# Editing a nanobody against a DUF7793 protein

The target was a DUF7793 domain-containing protein, possibly a single domain of a larger chain. Its binding site combined a partly hydrophobic helix face, the loop following it and a nearby acidic patch.

Target sequence: MKRIVETEWTTMWLENDILFFVWKEGISIDLSGAKKTVARRMLLQQGKPYRILCNINGVRHIEKEAWHFLSGEGAELVEELVLVAATPLERVFSKYISTRLRSAPIKVFPDMETARKYLMQHR

Starting nanobody: QVQLQESGGGLVQPGGSLRLSCAASGDTSSIYFMGWYRQSPGKQRELVATIASRGRKYHVYSVKGRFTISRENAKNAWYLQMNSLKPEDTGVYYCHAFGSDAPRSWGQGTQVTVSS

The two are predicted to dock like this:
């Protein structure tokens, strides 16, 4: 049975040694929310790095401080980051993440199915 | 807040062993995992091993089979047993706590030097 972790901002779960990290529709992310969400991710990870599928579809806004946290300290235990970014705005966010995340390789896909295929085939 | 103190570093010949210790003081109840990291000259700090609050251990591939992370709850201490040391293991070793609060706690570091 798949254990799903829900927060105010995200839905997370482990499946086939991949951590799925899906932001909820229409949210704005501040530093407090980013810290709480990462803390829940870390609790799920139990000290093990994972390849992470991160879906940012529907995210409305990321505050500057939240952004710095997520791309730095908040990226701890990320083995590889796979972003799902469908809209032009989300593609802009993915570009900024790609230039700032130095601790792990990053790839960007337009949808969940394509991202999931990539992760399953390369693992 | 958690305060961390590393010890046990030193100079050792290749093939030798060292045991690093990390003593924690303050409130440790919110810690999800403790980890050892190392920083070699000119490189970024890198993960070596972790131990979760429930006891699950993780070791990076380059040290697996040679290093073992452990915890002694009675002493509020964590250890890194390092066997079969190689020159590439040289660096400053840090213990690190991650939990529900930010910023994350780091120790001061202990130098490990592996050379003939």
């Amino acid at each position: 049975m798949k254990r799903i972790v829900e927060t105010e901002w995200t839905t997370m779960w482990l499946e086939n040694d991949i951590l799925f990290f899906v932001w909820k529709e229409g949210i704005s992310i501040d530093l407090s929310g980013a810290k709480k969400t990462v803390a829940r991710r870390m609790l799920l990870q139990q000290g093990k790095p994972y390849r992470i599928l991160c879906n940012i579809n529907g995210v409305r806004h990321i505050e500057k401080e939240a952004w710095h946290f997520l791309s730095g300290e908040g990226a701890e235990l990320v083995e590889e980051l796979v972003l799902v970014a469908a809209t032009p705005l989300e593609r802009v966010f993915s570009k900024y993440i790609s230039t700032r995340l130095r601790s792990a390789p990053i790839k960007v896909f337009p949808d969940m199915e394509t991202a999931r295929k990539y992760l399953m085939q390369h693992r | 807040q958690v305060q961390l103190q590393e010890s046990g570093g030193g100079l050792v010949q290749p093939g030798g062993s060292l045991r690093l210790s990390c003593a924690a003081s303050g409130d440790t109840s919110s810690i999800y995992f403790m980890g050892w990291y190392r920083q070699s000259p000119g490189k970024q700090r890198e993960l070596v091993a972790t131990i979760a609050s429930r006891g699950r251990k993780y070791h990076v591939y380059s040290v697996k089979g040679r290093f073992t992370i452990s915890r002694e709850n009675a002493k509020n201490a964590w250890y890194l047993q390092m066997n079969s040391l190689k020159p590439e293991d040289t660096g400053v070793y840090y213990c690190h706590a991650f939990g529900s609060d930010a910023p994350r706690s780091w120790g001061q570091g202990t130098q490990v030097t592996v050379s003939s």

Residues are numbered sequentially along each chain, without an antibody numbering scheme. Initially, the binder's Tyr32 and Phe33 (CDR1) and Phe98 (CDR3) gathered around target Met42 on the helix. Its CDR2 met the target loop from Gln46 to Pro49, while its Tyr37, His96 and Arg104 faced the acidic patch at Glu73 and Glu76.

All structures were computer models, and the effects on binding were predicted from them rather than measured. Each variant was built from and compared with the best design so far, called the template.

1. F98Y and G99R, both in CDR3, were predicted to impair binding. In the template, binder Phe98 rested against target Met42, and binder Gly99 grazed target Ala39. An added hydroxyl or a bulky charge may have suited this nonpolar surface poorly, but the variant could not be placed reliably.

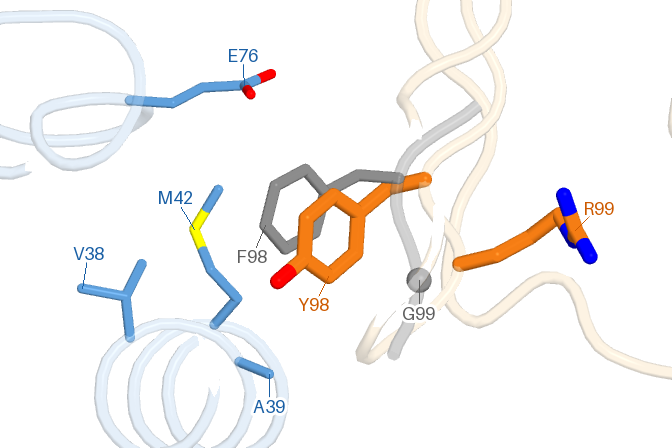
F98Y and G99R, with old side chains in gray, new ones in orange, and target Val38, Ala39, Met42 and Glu76 in blue. Here and below, any dashes link polar atoms that lie close in one sampled model; a bond that most other predictions lack is treated as absent in the text.

2. With A52S and R54G in CDR2, predicted affinity was essentially unchanged, and the template was kept. Binder Ser52 met target Gln46 as alanine had, while removing the arginine at 54 cost only a glancing contact with that glutamine. Serine's small size probably let it fill the same role.

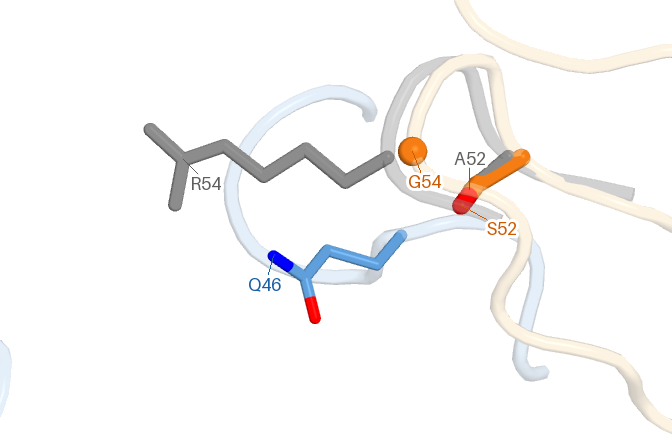
A52S and R54G beside target Gln46.

3. Pairing F33Y with T50V made the modelled interface deteriorate sharply. Binder Phe33 had nestled among target Met42, Gly47 and Leu77, and binder Thr50 had hydrogen-bonded to the Gly47 backbone. Valine resembles threonine in shape but cannot make that bond, and tyrosine brings a hydroxyl into largely nonpolar surroundings. Either could explain why no dependable pose emerged.

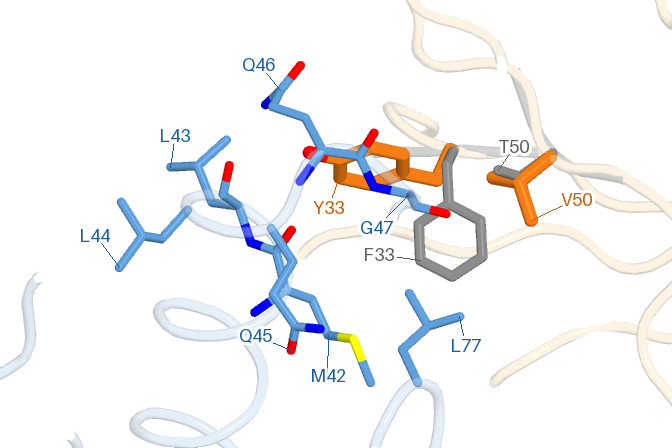
F33Y and T50V laid onto the template's pose, with target Met42 through Gly47 and Leu77.

4. The predicted effect of A52Y with Y58I was strongly negative. The binder's small Ala52 had sat against target Gln46, and its Tyr58 against target Lys48 and Pro49. The new arrangement was uncertain, but crowding at 52 or loss of the flat ring at 58 were plausible causes.

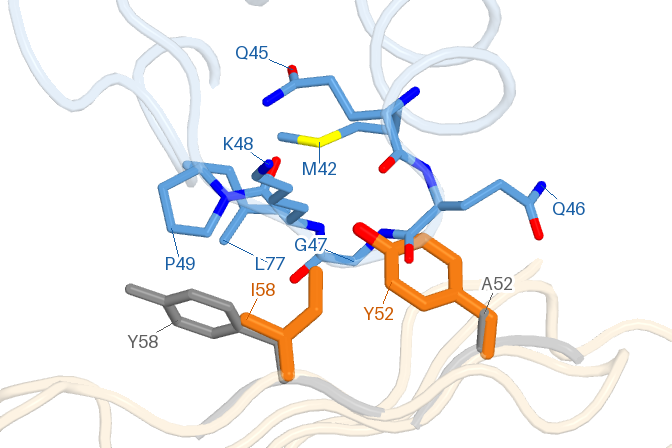
A52Y and Y58I laid onto the template's pose, near target Gln46, Lys48 and Pro49.

5. With T50A and F98L, predicted affinity fell steeply, and the binder had no well-defined placement. Alanine lacks the hydroxyl that bonded to target Gly47, while leucine may cover target Met42 less well than an aromatic ring.

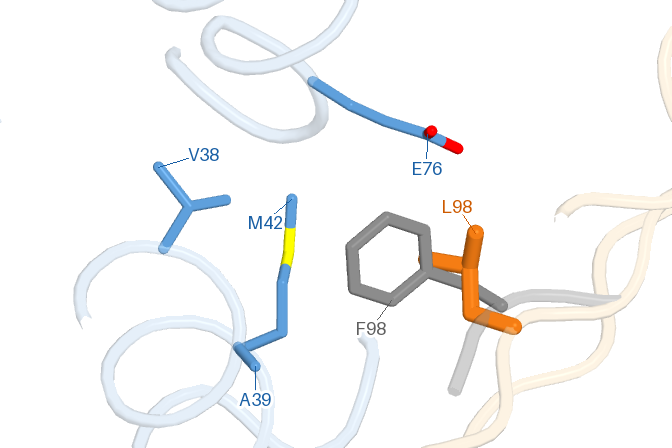
F98L laid onto the template's pose, with target Val38, Ala39, Met42 and Glu76.

6. Y32R and F33P were predicted to impair binding severely. Together, the original CDR1 rings had covered target Ala39, Met42, Leu43, Gly47 and Leu77. No trustworthy pose remained, perhaps because arginine brought charge to a hydrophobic patch, or because proline removed bulk and constrained the loop.

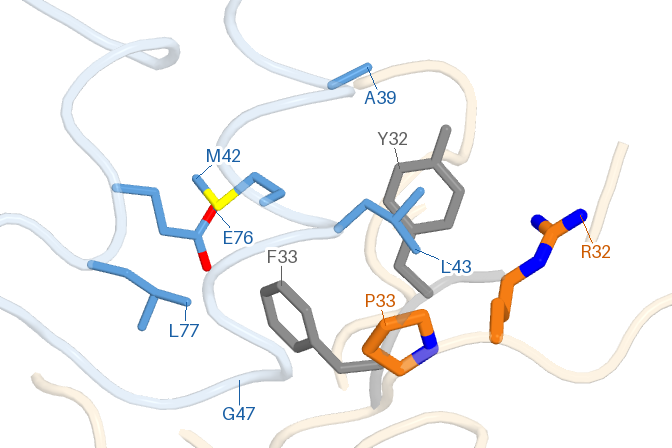
Y32R and F33P laid onto the template's pose, near target Ala39, Met42, Leu43 and Leu77.

7. F33Y combined with Y58S had a large negative predicted effect, leaving the binding geometry unresolved. Serine is probably too short to replace tyrosine against target Lys48 and Pro49. F33Y again came with a second edit, so its own cost remained unknown.

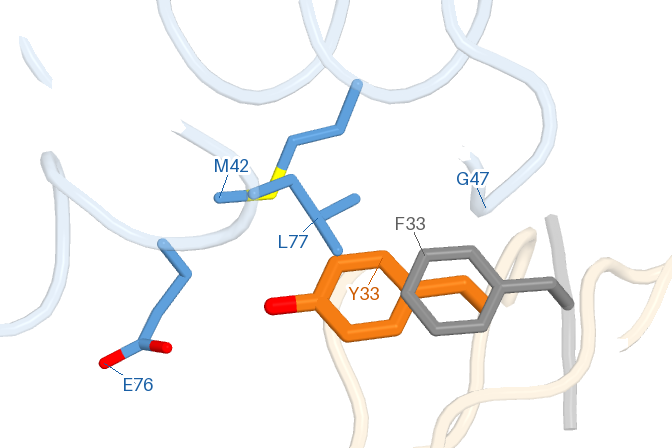
F33Y with target Met42, Gly47, Glu76 and Leu77.

8. The modelled interface deteriorated greatly with F33Q and R56S, and no reliable complex emerged. Binder Arg56 had only brushed target Gln46, so the likelier cause was trading the ring beside target Met42 and Leu77 for a flexible, polar glutamine. The edits were not tested separately, however.

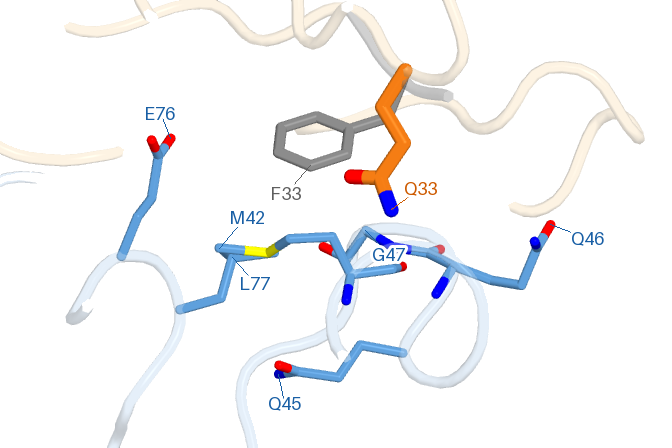
F33Q laid onto the template's pose, near target Met42, Gly47 and Leu77.

9. Y32E and T50D made predicted affinity fall far below the template's. On the old pose, they would put negative charges beside the target's hydrophobic Ala39, Met42 and Leu43 and against its Gly47 backbone. Burying unpaired charges is usually costly, although the variant's model was too uncertain to confirm this explanation.

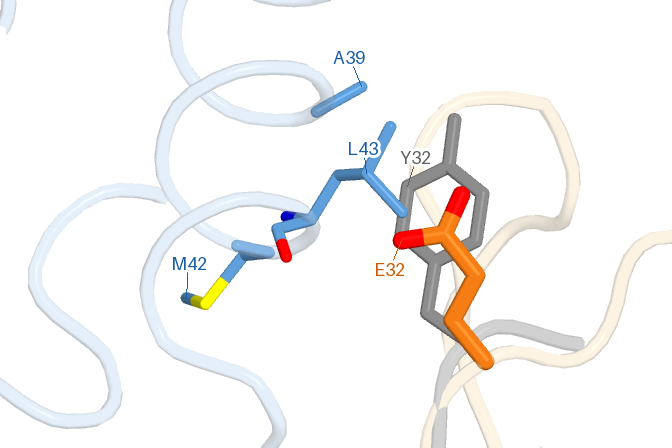
Y32E laid onto the template's pose, with target Ala39, Met42 and Leu43.

10. For T50L with R104I, the predicted effect was strongly negative. Binder Thr50 had hydrogen-bonded to target Gly47, and binder Arg104 had formed a salt bridge with target Glu73. Hydrocarbon side chains can do neither, which may explain why the variant found no convincing fit.

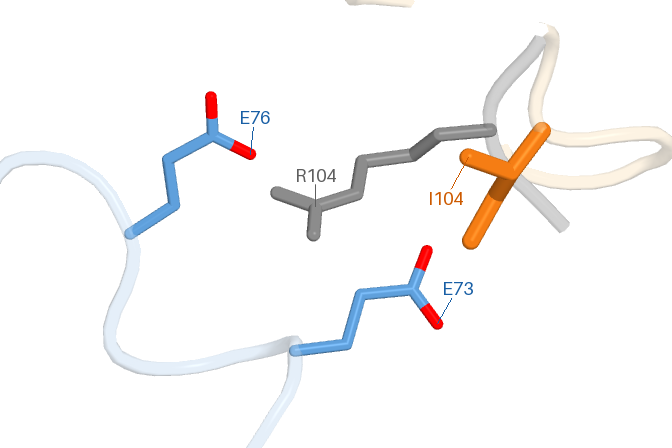
R104I laid onto the template's pose, with target Glu73 and Glu76.

11. G99M and P103E in CDR3 improved the modelled interface, and this variant became the template. Binder Gly99 had skimmed target Ala39 and binder Pro103 had made no lasting contact; neither replacement touched the target consistently. Instead, the pose shifted. Binder Tyr32 left target Ala39 and Met42, reached Gln46 and hydrogen-bonded to the Leu43 backbone. Binder Phe33 likewise exchanged target Met42 for Gln46. The edited residues' own contacts did not explain the gain.

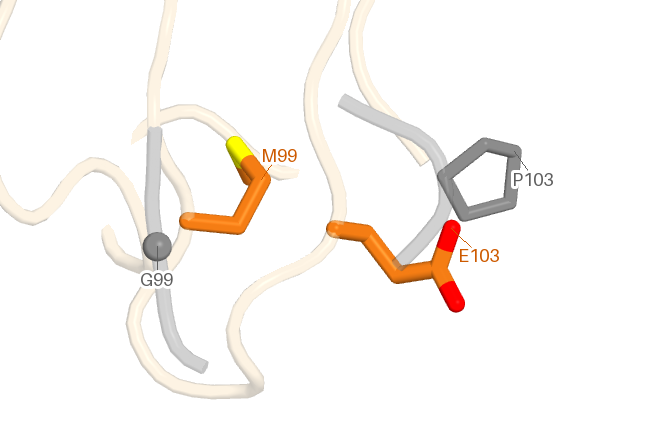
G99M and P103E, with the old binder laid onto the new pose and no target residue close enough to draw.

12. Y58I and R104Y were predicted to impair binding heavily, with no credible pose. In the new template, binder Arg104 formed its salt bridge with target Glu76, which neutral tyrosine could not reproduce. Losing the binder's ring beside target Lys48 and Pro49 may also have contributed.

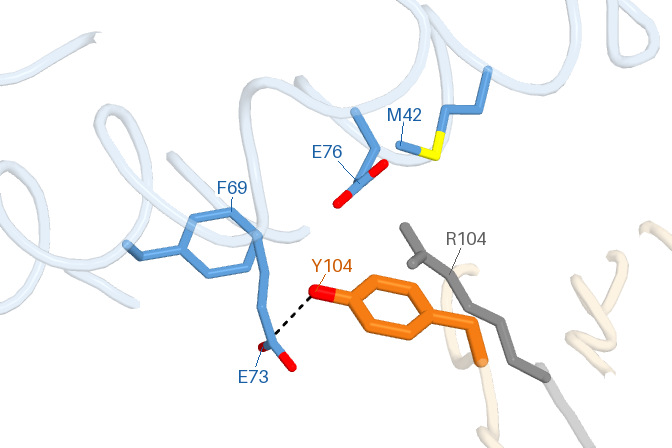
R104Y with target Met42, Phe69, Glu73 and Glu76.

13. With Y32H and R54I, predicted affinity rose, and both edits entered the template. Binder His32 preserved tyrosine's hydrogen bond to the target Leu43 backbone and its contacts with Leu43 and Gln46. Binder Ile54 lightly touched target Gln46, where arginine had lacked a consistent contact. Such small differences left the source of the gain unclear.

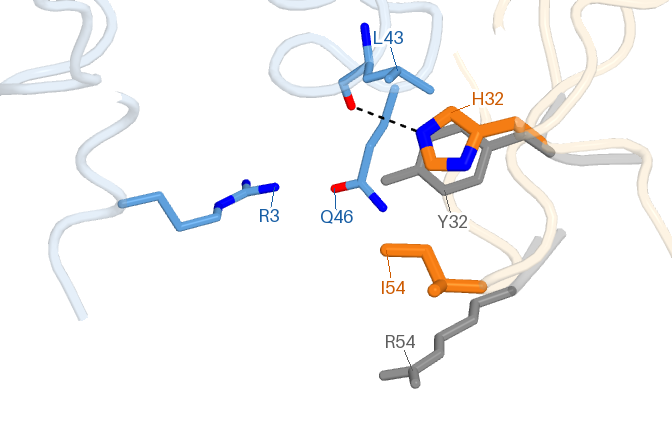
Y32H and R54I with target Arg3, Leu43 and Gln46.

14. H32I and M99G, the latter restoring the original glycine, had a positive predicted effect and were carried forward. Binder Ile32 gave up histidine's hydrogen bond and its contact with target Gln46, and lay across target Ala39, Met42 and Leu43. Removing binder Met99 sacrificed only a faint touch on target Leu43. Elsewhere, binder Phe33 returned from target Gln46 to Met42, and binder Ile54 settled against Gln46. Better hydrophobic coverage of the helix may have outweighed binder Phe98 losing target Leu43 and binder Arg56 approaching the like-charged target Lys48.

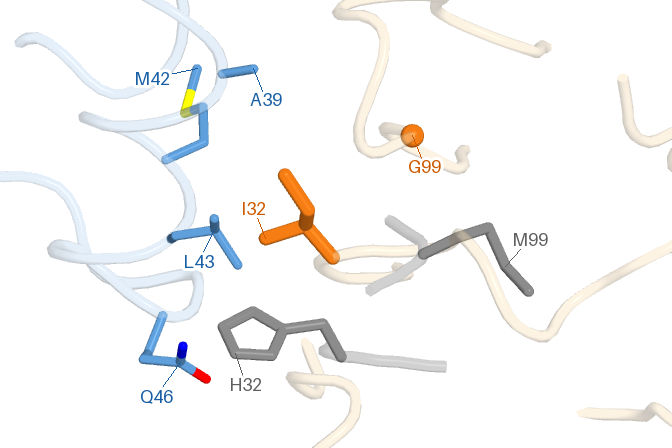
H32I and M99G with target Ala39, Met42, Leu43 and Gln46.

15. After R56F and F98L, the modelled interface deteriorated badly, and the binder's position became uncertain. Despite its positive neighbor, binder Arg56 had leaned against target Lys48 and hydrogen-bonded to the target Gln45 backbone. Phenylalanine would remove the repulsion but also that bond. F98L, meanwhile, again took away a ring beside target Met42.

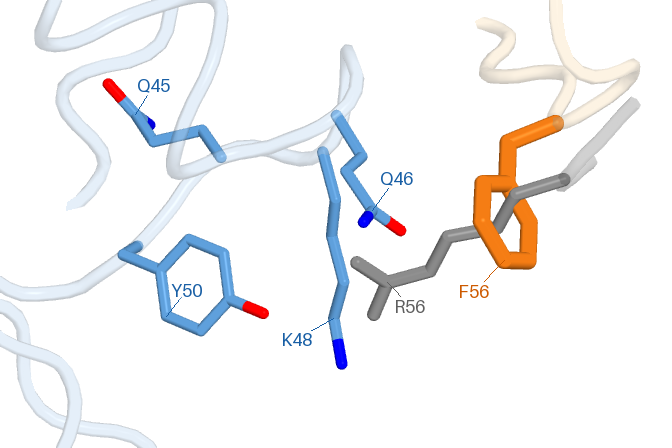
R56F with target Gln45, Gln46, Lys48 and Tyr50.

16. R56Y with Y58D caused a large fall in predicted affinity. Aspartate at 58 might seem a natural partner for target Lys48, but no reliable pose supported that pairing. Any attraction may have been outweighed by losing the ring against target Lys48 and Pro49, the arginine's bond to target Gln45, or both.

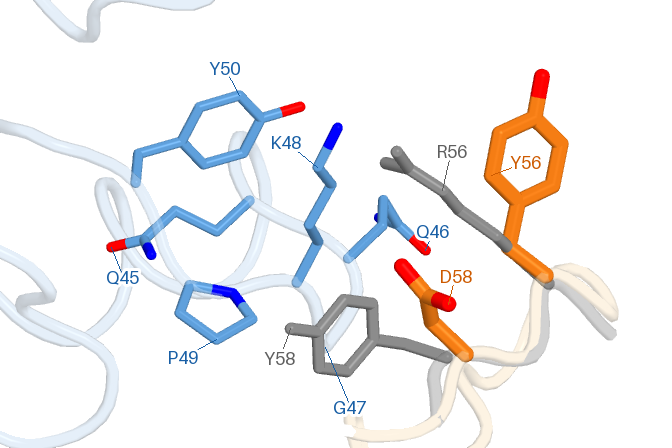
R56Y and Y58D laid onto the template's pose, with target Gln45 through Tyr50.

The best design was variant 14, which differed from the start by Y32I, R54I and P103E. Its interface was modelled with confidence, and its predicted binding was far better than the starting nanobody's. In this model, binder Ala102 also touched target Lys35, and binder Glu103 formed a salt bridge with that lysine.

Final nanobody: QVQLQESGGGLVQPGGSLRLSCAASGDTSSIIFMGWYRQSPGKQRELVATIASIGRKYHVYSVKGRFTISRENAKNAWYLQMNSLKPEDTGVYYCHAFGSDAERSWGQGTQVTVSS

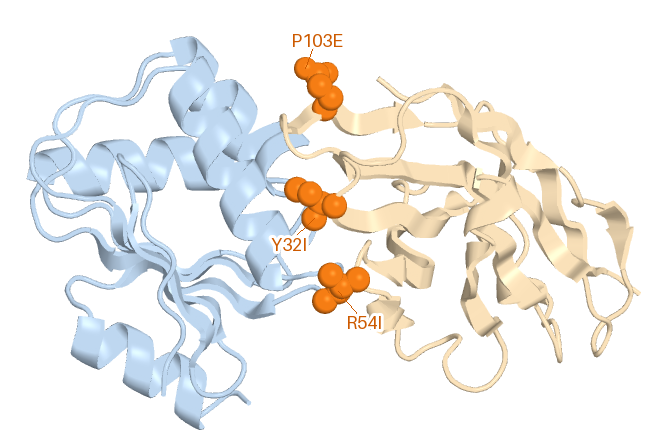
The final complex, with the target in pale blue, the binder in pale orange, and the Y32I, R54I and P103E side chains as orange spheres.

Against this target, the predictions favored hydrophobic cover for the helix at Ala39, Met42 and Leu43, supplied by isoleucine at binder position 32 and phenylalanines at 33 and 98. Along the target loop, they favored a binder with hydrogen-bonding Thr50 and Arg56, a small residue at 52 and an aromatic ring at 58, supported by Leu47 and Ile54. Complementary charges completed the fit, with binder Arg104 at the acidic patch and binder Glu103 by target Lys35. The binder's Tyr37 and His96 hydrogen-bonded to target Glu76 but were never varied.

The predictions argued against putting charge at binder position 32, replacing Phe33, Tyr58 or Phe98, or giving up the Thr50 hydroxyl or the Arg104 charge. Because every variant carried two edits, these preferences for individual positions remain inferences.